Mutations in an antibody Fv modelled against a STAS domain protein

The target is a STAS domain-containing protein from Sphingomonadaceae, and the sequence used may represent only one domain of it. Its site spans strand edges, adjoining loops and parts of helices. All structures and outcomes here come from computation, and none has been measured.

Target sequence: MPIRLFKRKAVLSGEVDVETAETLHAWLIEAPGRTIDLGGCTHIHPACVQVVLASGAPVLALPADADLHGWLAPLFSPD

Starting Fv: VH: EVQLVQSGAEVKKPGASVKVSCKASGYTFTRFLMHWVRQAPGQGLEWMGRINPKSGSTNYAQKFQGRVTMTRDTSISTAYMELSRLRSDDTAVYYCARGQLWYWGQGTLVTVSS VL: QSVLTQPPSVSEAPRQRVTISCSGSSSNIEDNQVHWYQQLPGKAPKLLIYYDRPASAGVSDRFSGSKSGTSASLAISGLQSEDEADYYCAAEDLDTGRWVFGGGTKLTVL

Numbering runs sequentially along each chain. Binder residues carry the prefix VH or VL, and unprefixed residues belong to the target. Initially, VH covers a largely nonpolar surface from V52 to A64, along with F76, while VL faces D37 and the basic stretch from R4 to K9. Each candidate is built from the incumbent, the best design so far, and compared with it.

1. VH F32W enlarges a CDR-H1 ring that rests against V59, L62 and F76. The mutation is predicted to diminish binding sharply, and the starting design stays. No reliable complex emerges, so new contacts cannot be assigned, but an indole may be too large for this hydrophobic space.

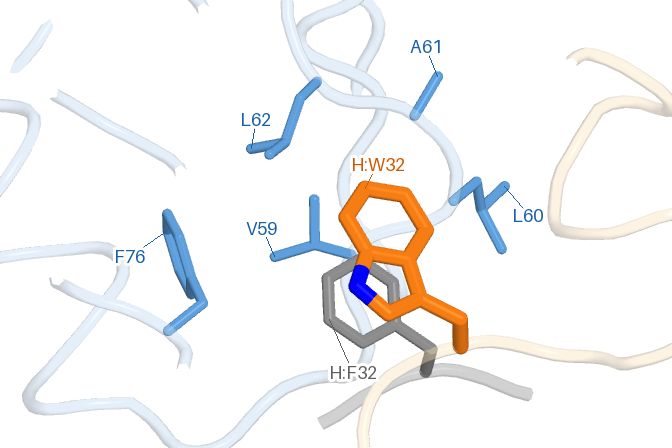
VH F32W near V59, L62 and F76, with the old side chain gray, the new one orange and target residues blue. Each close-up shows one of several predicted models, with close polar atoms joined by dashes; the text counts only contacts that most of the models share.

2. VH R31Y/K54N alters CDR-H1 and CDR-H2. VH R31 hydrogen-bonds to the backbone of V52, L53, A57 and V59 and lies against G56 and F76, whereas VH K54 only grazes G56. The candidate scores far below the incumbent, and its placement is uncertain. Losing arginine's hydrogen-bond donors is a plausible cause, though the pair does not isolate it.

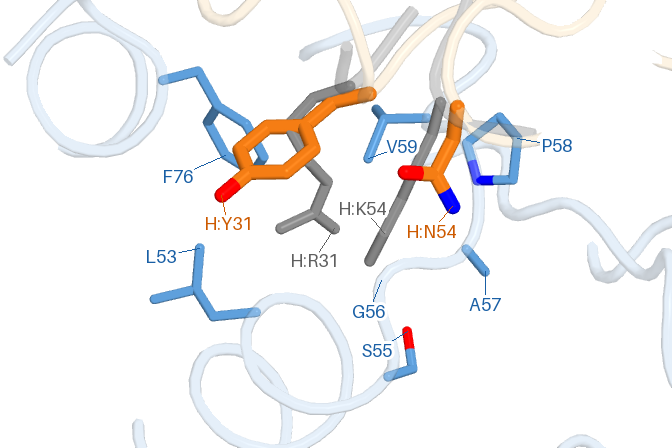
VH R31Y/K54N overlaid on the earlier pose, near L53, G56, A57 and F76.

3. VL L94S/G97P changes CDR-L3, where VL L94 contacts F6 and bonds through its backbone to R8, and VL G97 skims R8. Predicted binding falls steeply, leaving no dependable model of the interface. Serine may cover F6 poorly, or proline may distort the loop.

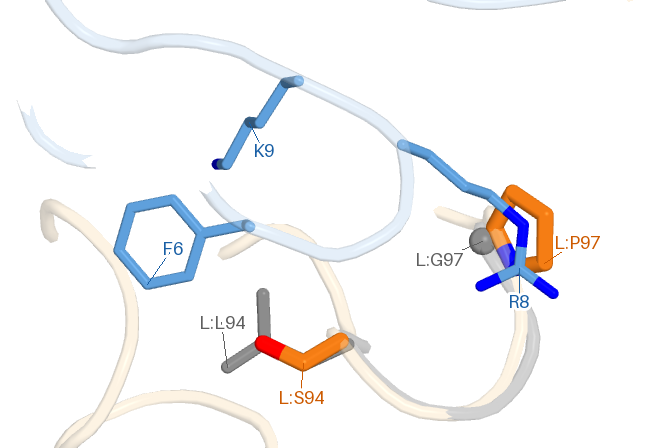
VL L94S/G97P overlaid on the earlier pose, near F6, R8 and K9.

4. VL Y50I replaces a framework tyrosine that hydrogen-bonds to D37 and leans on D37, G39 and A61. This candidate scores well below the incumbent and cannot be positioned with confidence. Isoleucine offers neither a hydroxyl for the carboxylate nor a flat ring, and either loss could matter.

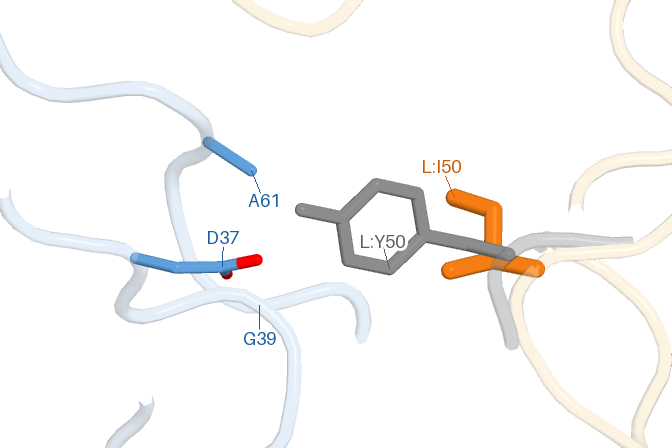
VL Y50I overlaid on the earlier pose, near D37, G39 and A61.

5. VH N52K/G99L lengthens residues that lightly touch P58 and L60, respectively. Together they are predicted to diminish binding. VH K52 bonds to the G33 backbone, VH L99 finds no stable partner, and VH W102 trades A61 for H69. VH Q100 loses its backbone bond with L60 and VH T28 its packing against F76, suggesting that added bulk displaces VH.

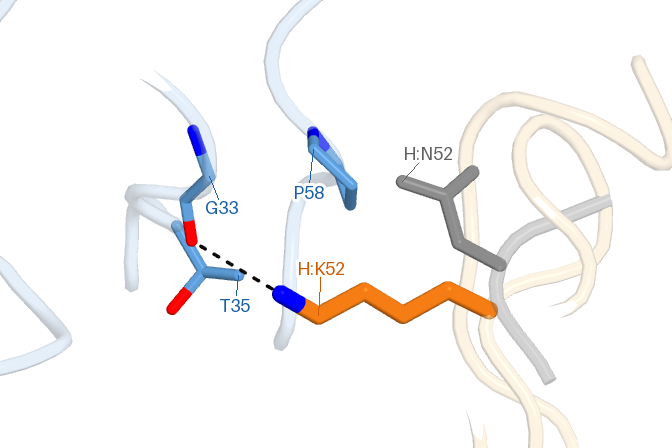
VH N52K near G33, T35 and P58.

6. VH G26V/Y27Q modifies the start of CDR-H1, where VH G26 brushes P78 and VH Y27 brushes F76, S77 and P78. The candidate scores far below the starting design and yields no trustworthy pose. Such faint contacts hardly explain the loss; the flexible glycine or the aromatic ring may instead support the loop's shape.

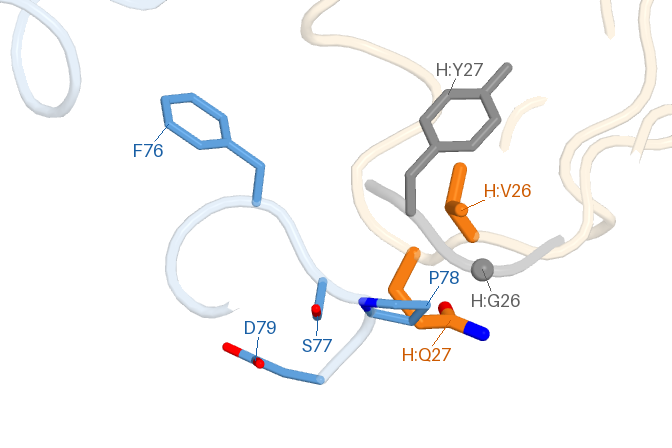
VH G26V/Y27Q overlaid on the earlier pose, near F76, S77 and P78.

7. VH W102F shrinks a CDR-H3 ring that lies against A61 and A64. A large drop in binding is predicted, so the starting design remains the incumbent. The model settles on no convincing arrangement. In this background, the larger ring may be needed to span both alanines.

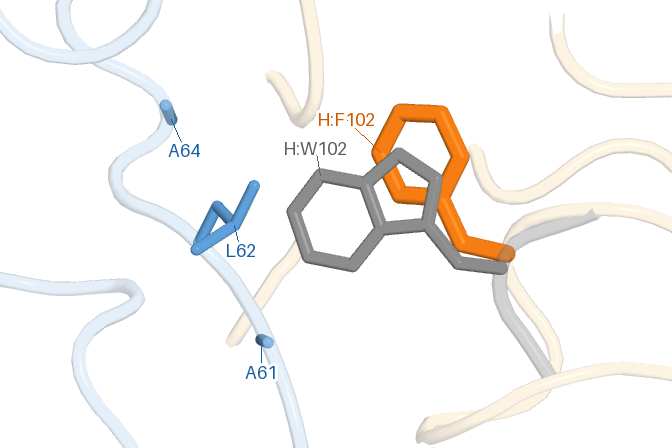
VH W102F near A61, L62 and A64.

8. VL L94E puts an acid in place of the leucine that contacts F6 and makes a backbone bond to R8. It is predicted to boost binding greatly and becomes the incumbent. VL E94 keeps both interactions and adds a hydrogen bond to the K7 backbone, while VL N32 now reaches F6. Some contacts lapse, including the bond from VH Q100 to D37. Glutamate probably suits this basic loop because its carbon stem covers F6 while its carboxylate accepts a hydrogen bond.

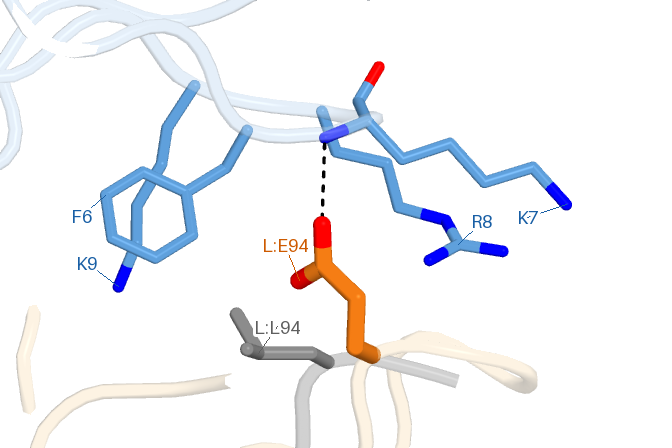
VL L94E near F6, K7, R8 and K9.

9. VH R31Y, now alone, removes the arginine that bonds to the backbone of V52, A57 and V59 and contacts G56 and F76. It scores far below the new incumbent. Tyrosine lies against L53 and F76 and retains the main-chain bond with V59, but the bonds to V52 and A57 disappear. A ring apparently cannot replace a guanidinium group among these backbone carbonyls.

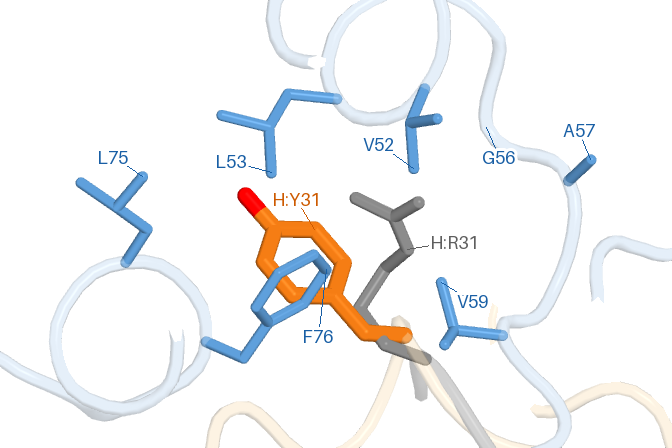
VH R31Y near V52, L53, A57, V59 and F76.

10. VH K54N/Q100N changes a lysine that grazes S55 and G56 and a glutamine that rests on L60. The pair is predicted to boost binding, and both mutations are carried forward. VH N54 remains peripheral, while VH N100 keeps the L60 contact and restores the backbone bond with it. VL Q33 loses its bond to K9. The shorter amide may seat CDR-H3 better, but neither mutation can be credited alone.

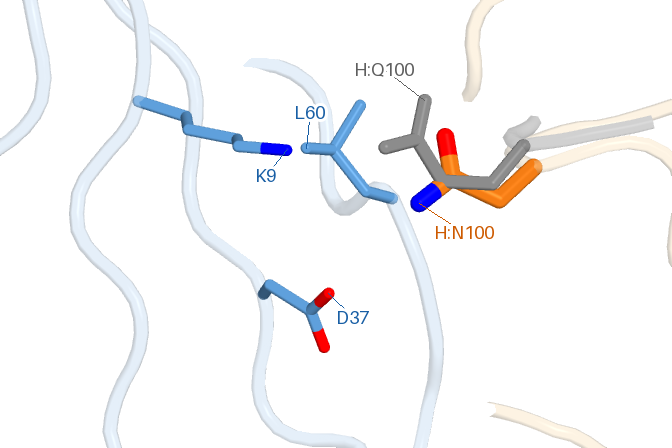
VH Q100N near K9, D37 and L60.

11. VH W102F returns, with the tryptophan now contacting only A61. The candidate scores about level with the incumbent and is not retained. Phenylalanine preserves that contact, and VL R53 gains one with G40. The contrast with candidate 7 suggests that ring size matters less once A64 is out of contact and the interface is better anchored elsewhere.

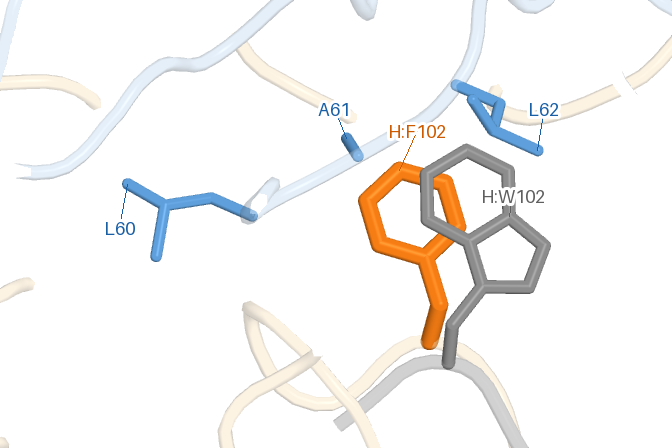
VH W102F near L60, A61 and L62.

12. VL Q33E charges a CDR-L1 residue that by now only skims V11 and D37. This candidate scores above the incumbent and replaces it. VL E33 forms a salt bridge with R4. Because glutamine and glutamate are nearly the same size, the gain most likely reflects charge complementarity.

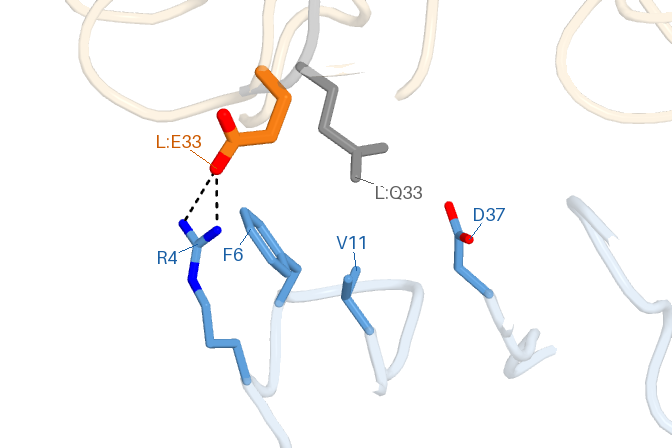
VL Q33E near R4, F6, V11 and D37.

13. VL D31T replaces an aspartate in marginal contact with F6. Predicted binding is essentially unchanged, and the incumbent stands. VL T31 settles against F6 and bonds through its backbone to R4, while VH W102 regains A64. These additions bring no evident benefit, perhaps because they are offset by losing an acid near a basic surface.

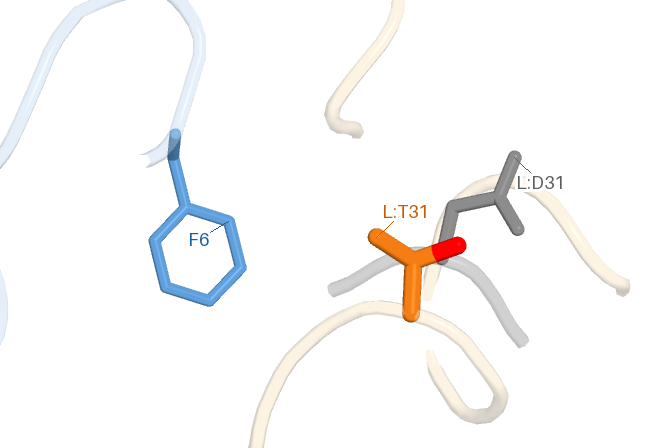
VL D31T beside F6.

14. VH T28G removes a side chain that lies against F76 and hydrogen-bonds to the backbone of F76 and S77. The candidate scores on a par with the incumbent, which is kept. Glycine retains the main-chain bond with F76, possibly the more important interaction. VH R31 shifts against L53, losing G56 and its bonds to V52 and A57; the contacts do not explain why this is tolerated.

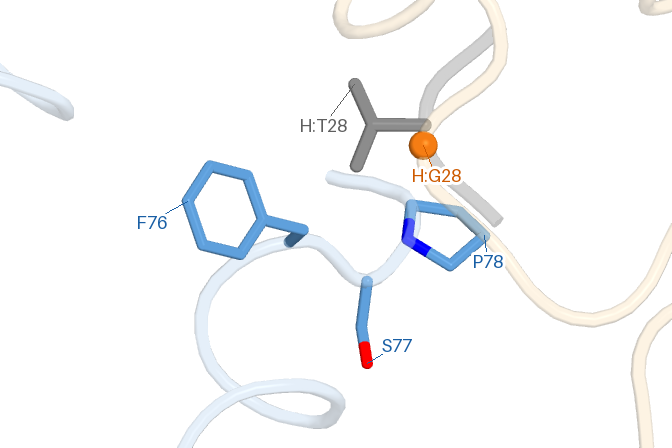
VH T28G near F76, S77 and P78.

15. VH T28N/VL Y51R changes the same threonine, along with a CDR-L2 tyrosine that contacts V11 and hydrogen-bonds to D37. No appreciable change in binding is predicted, and neither mutation is adopted. VH N28 keeps the packing and main-chain bond with F76, VL R51 only brushes V11, G39 and G40, and VL E33 gains F6. Both positions seem permissive, although opposing effects could cancel.

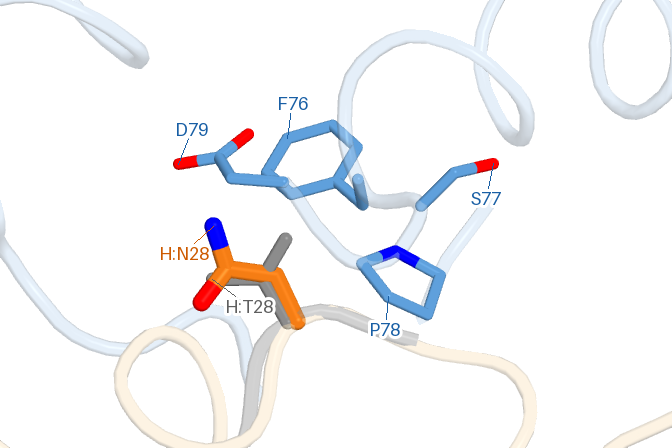
VH T28N near F76, S77 and P78.

16. VH R31W substitutes an indole for the arginine that bonds to the backbone of V52, L53, A57 and V59 and contacts G56 and F76. It is predicted to diminish binding severely and is discarded. Like tyrosine, tryptophan lies against L53 and F76 and keeps only the V59 bond. VH T28 loses its F76 packing, while VH N100 gains a bond to D37. Both aromatics probably lack arginine's flexible reach and hydrogen-bonding capacity, although candidate 14 shows that individual bonds can be spared.

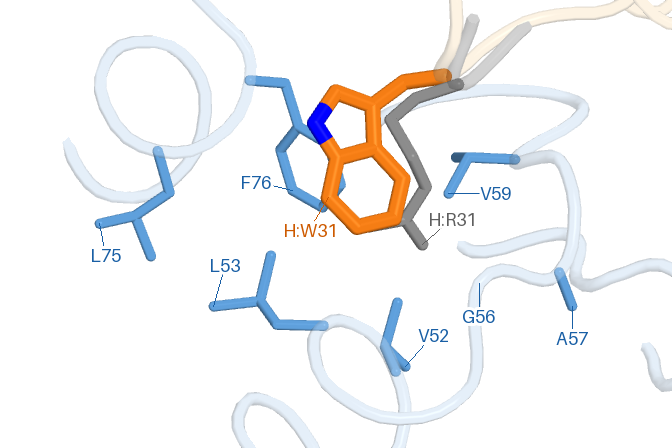
VH R31W near V52, L53, A57, V59 and F76.

The best design overall is candidate 12, carrying VH K54N/Q100N and VL Q33E/L94E. It scores far above the starting Fv, and its interface is predicted with confidence.

Final Fv: VH: EVQLVQSGAEVKKPGASVKVSCKASGYTFTRFLMHWVRQAPGQGLEWMGRINPNSGSTNYAQKFQGRVTMTRDTSISTAYMELSRLRSDDTAVYYCARGNLWYWGQGTLVTVSS VL: QSVLTQPPSVSEAPRQRVTISCSGSSSNIEDNEVHWYQQLPGKAPKLLIYYDRPASAGVSDRFSGSKSGTSASLAISGLQSEDEADYYCAAEDEDTGRWVFGGGTKLTVL

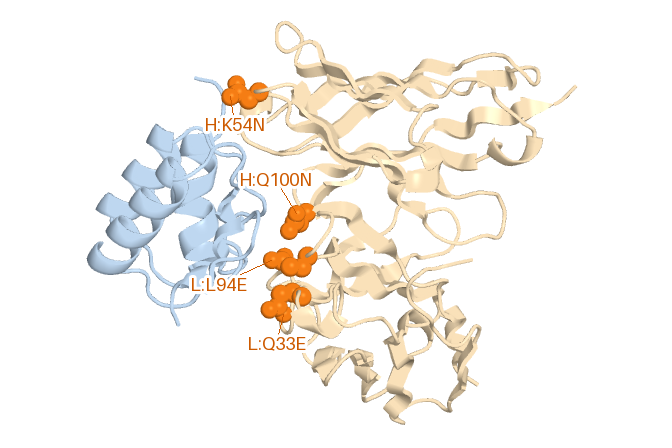
The final complex, with the target pale blue, the binder pale orange and side chains that differ from the start as orange spheres.

The predictions favor a binder that meets the basic stretch with acids: glutamate at VL 94 against F6 and the K7 backbone, and at VL 33 against R4, alongside the untested salt bridge from VL E92 to K9. They also favor tyrosine at VL 50 for D37, arginine at VH 31 for the backbone around V52 to A57, and phenylalanine at VH 32 for V59, L62 and F76. Asparagine at VH 100, favored together with VH N54, supplies a backbone bond with L60. VH 28, VL 31 and perhaps VL 51 have more freedom, while phenylalanine at VH 102 is tolerated only in the improved background.

The same predictions argue against aromatics at VH 31, tryptophan at VH 32 and isoleucine at VL 50. They also disfavor VH G26V/Y27Q, VH N52K/G99L and VL L94S/G97P as pairs, a reminder that residues with little target contact may still matter to the fit.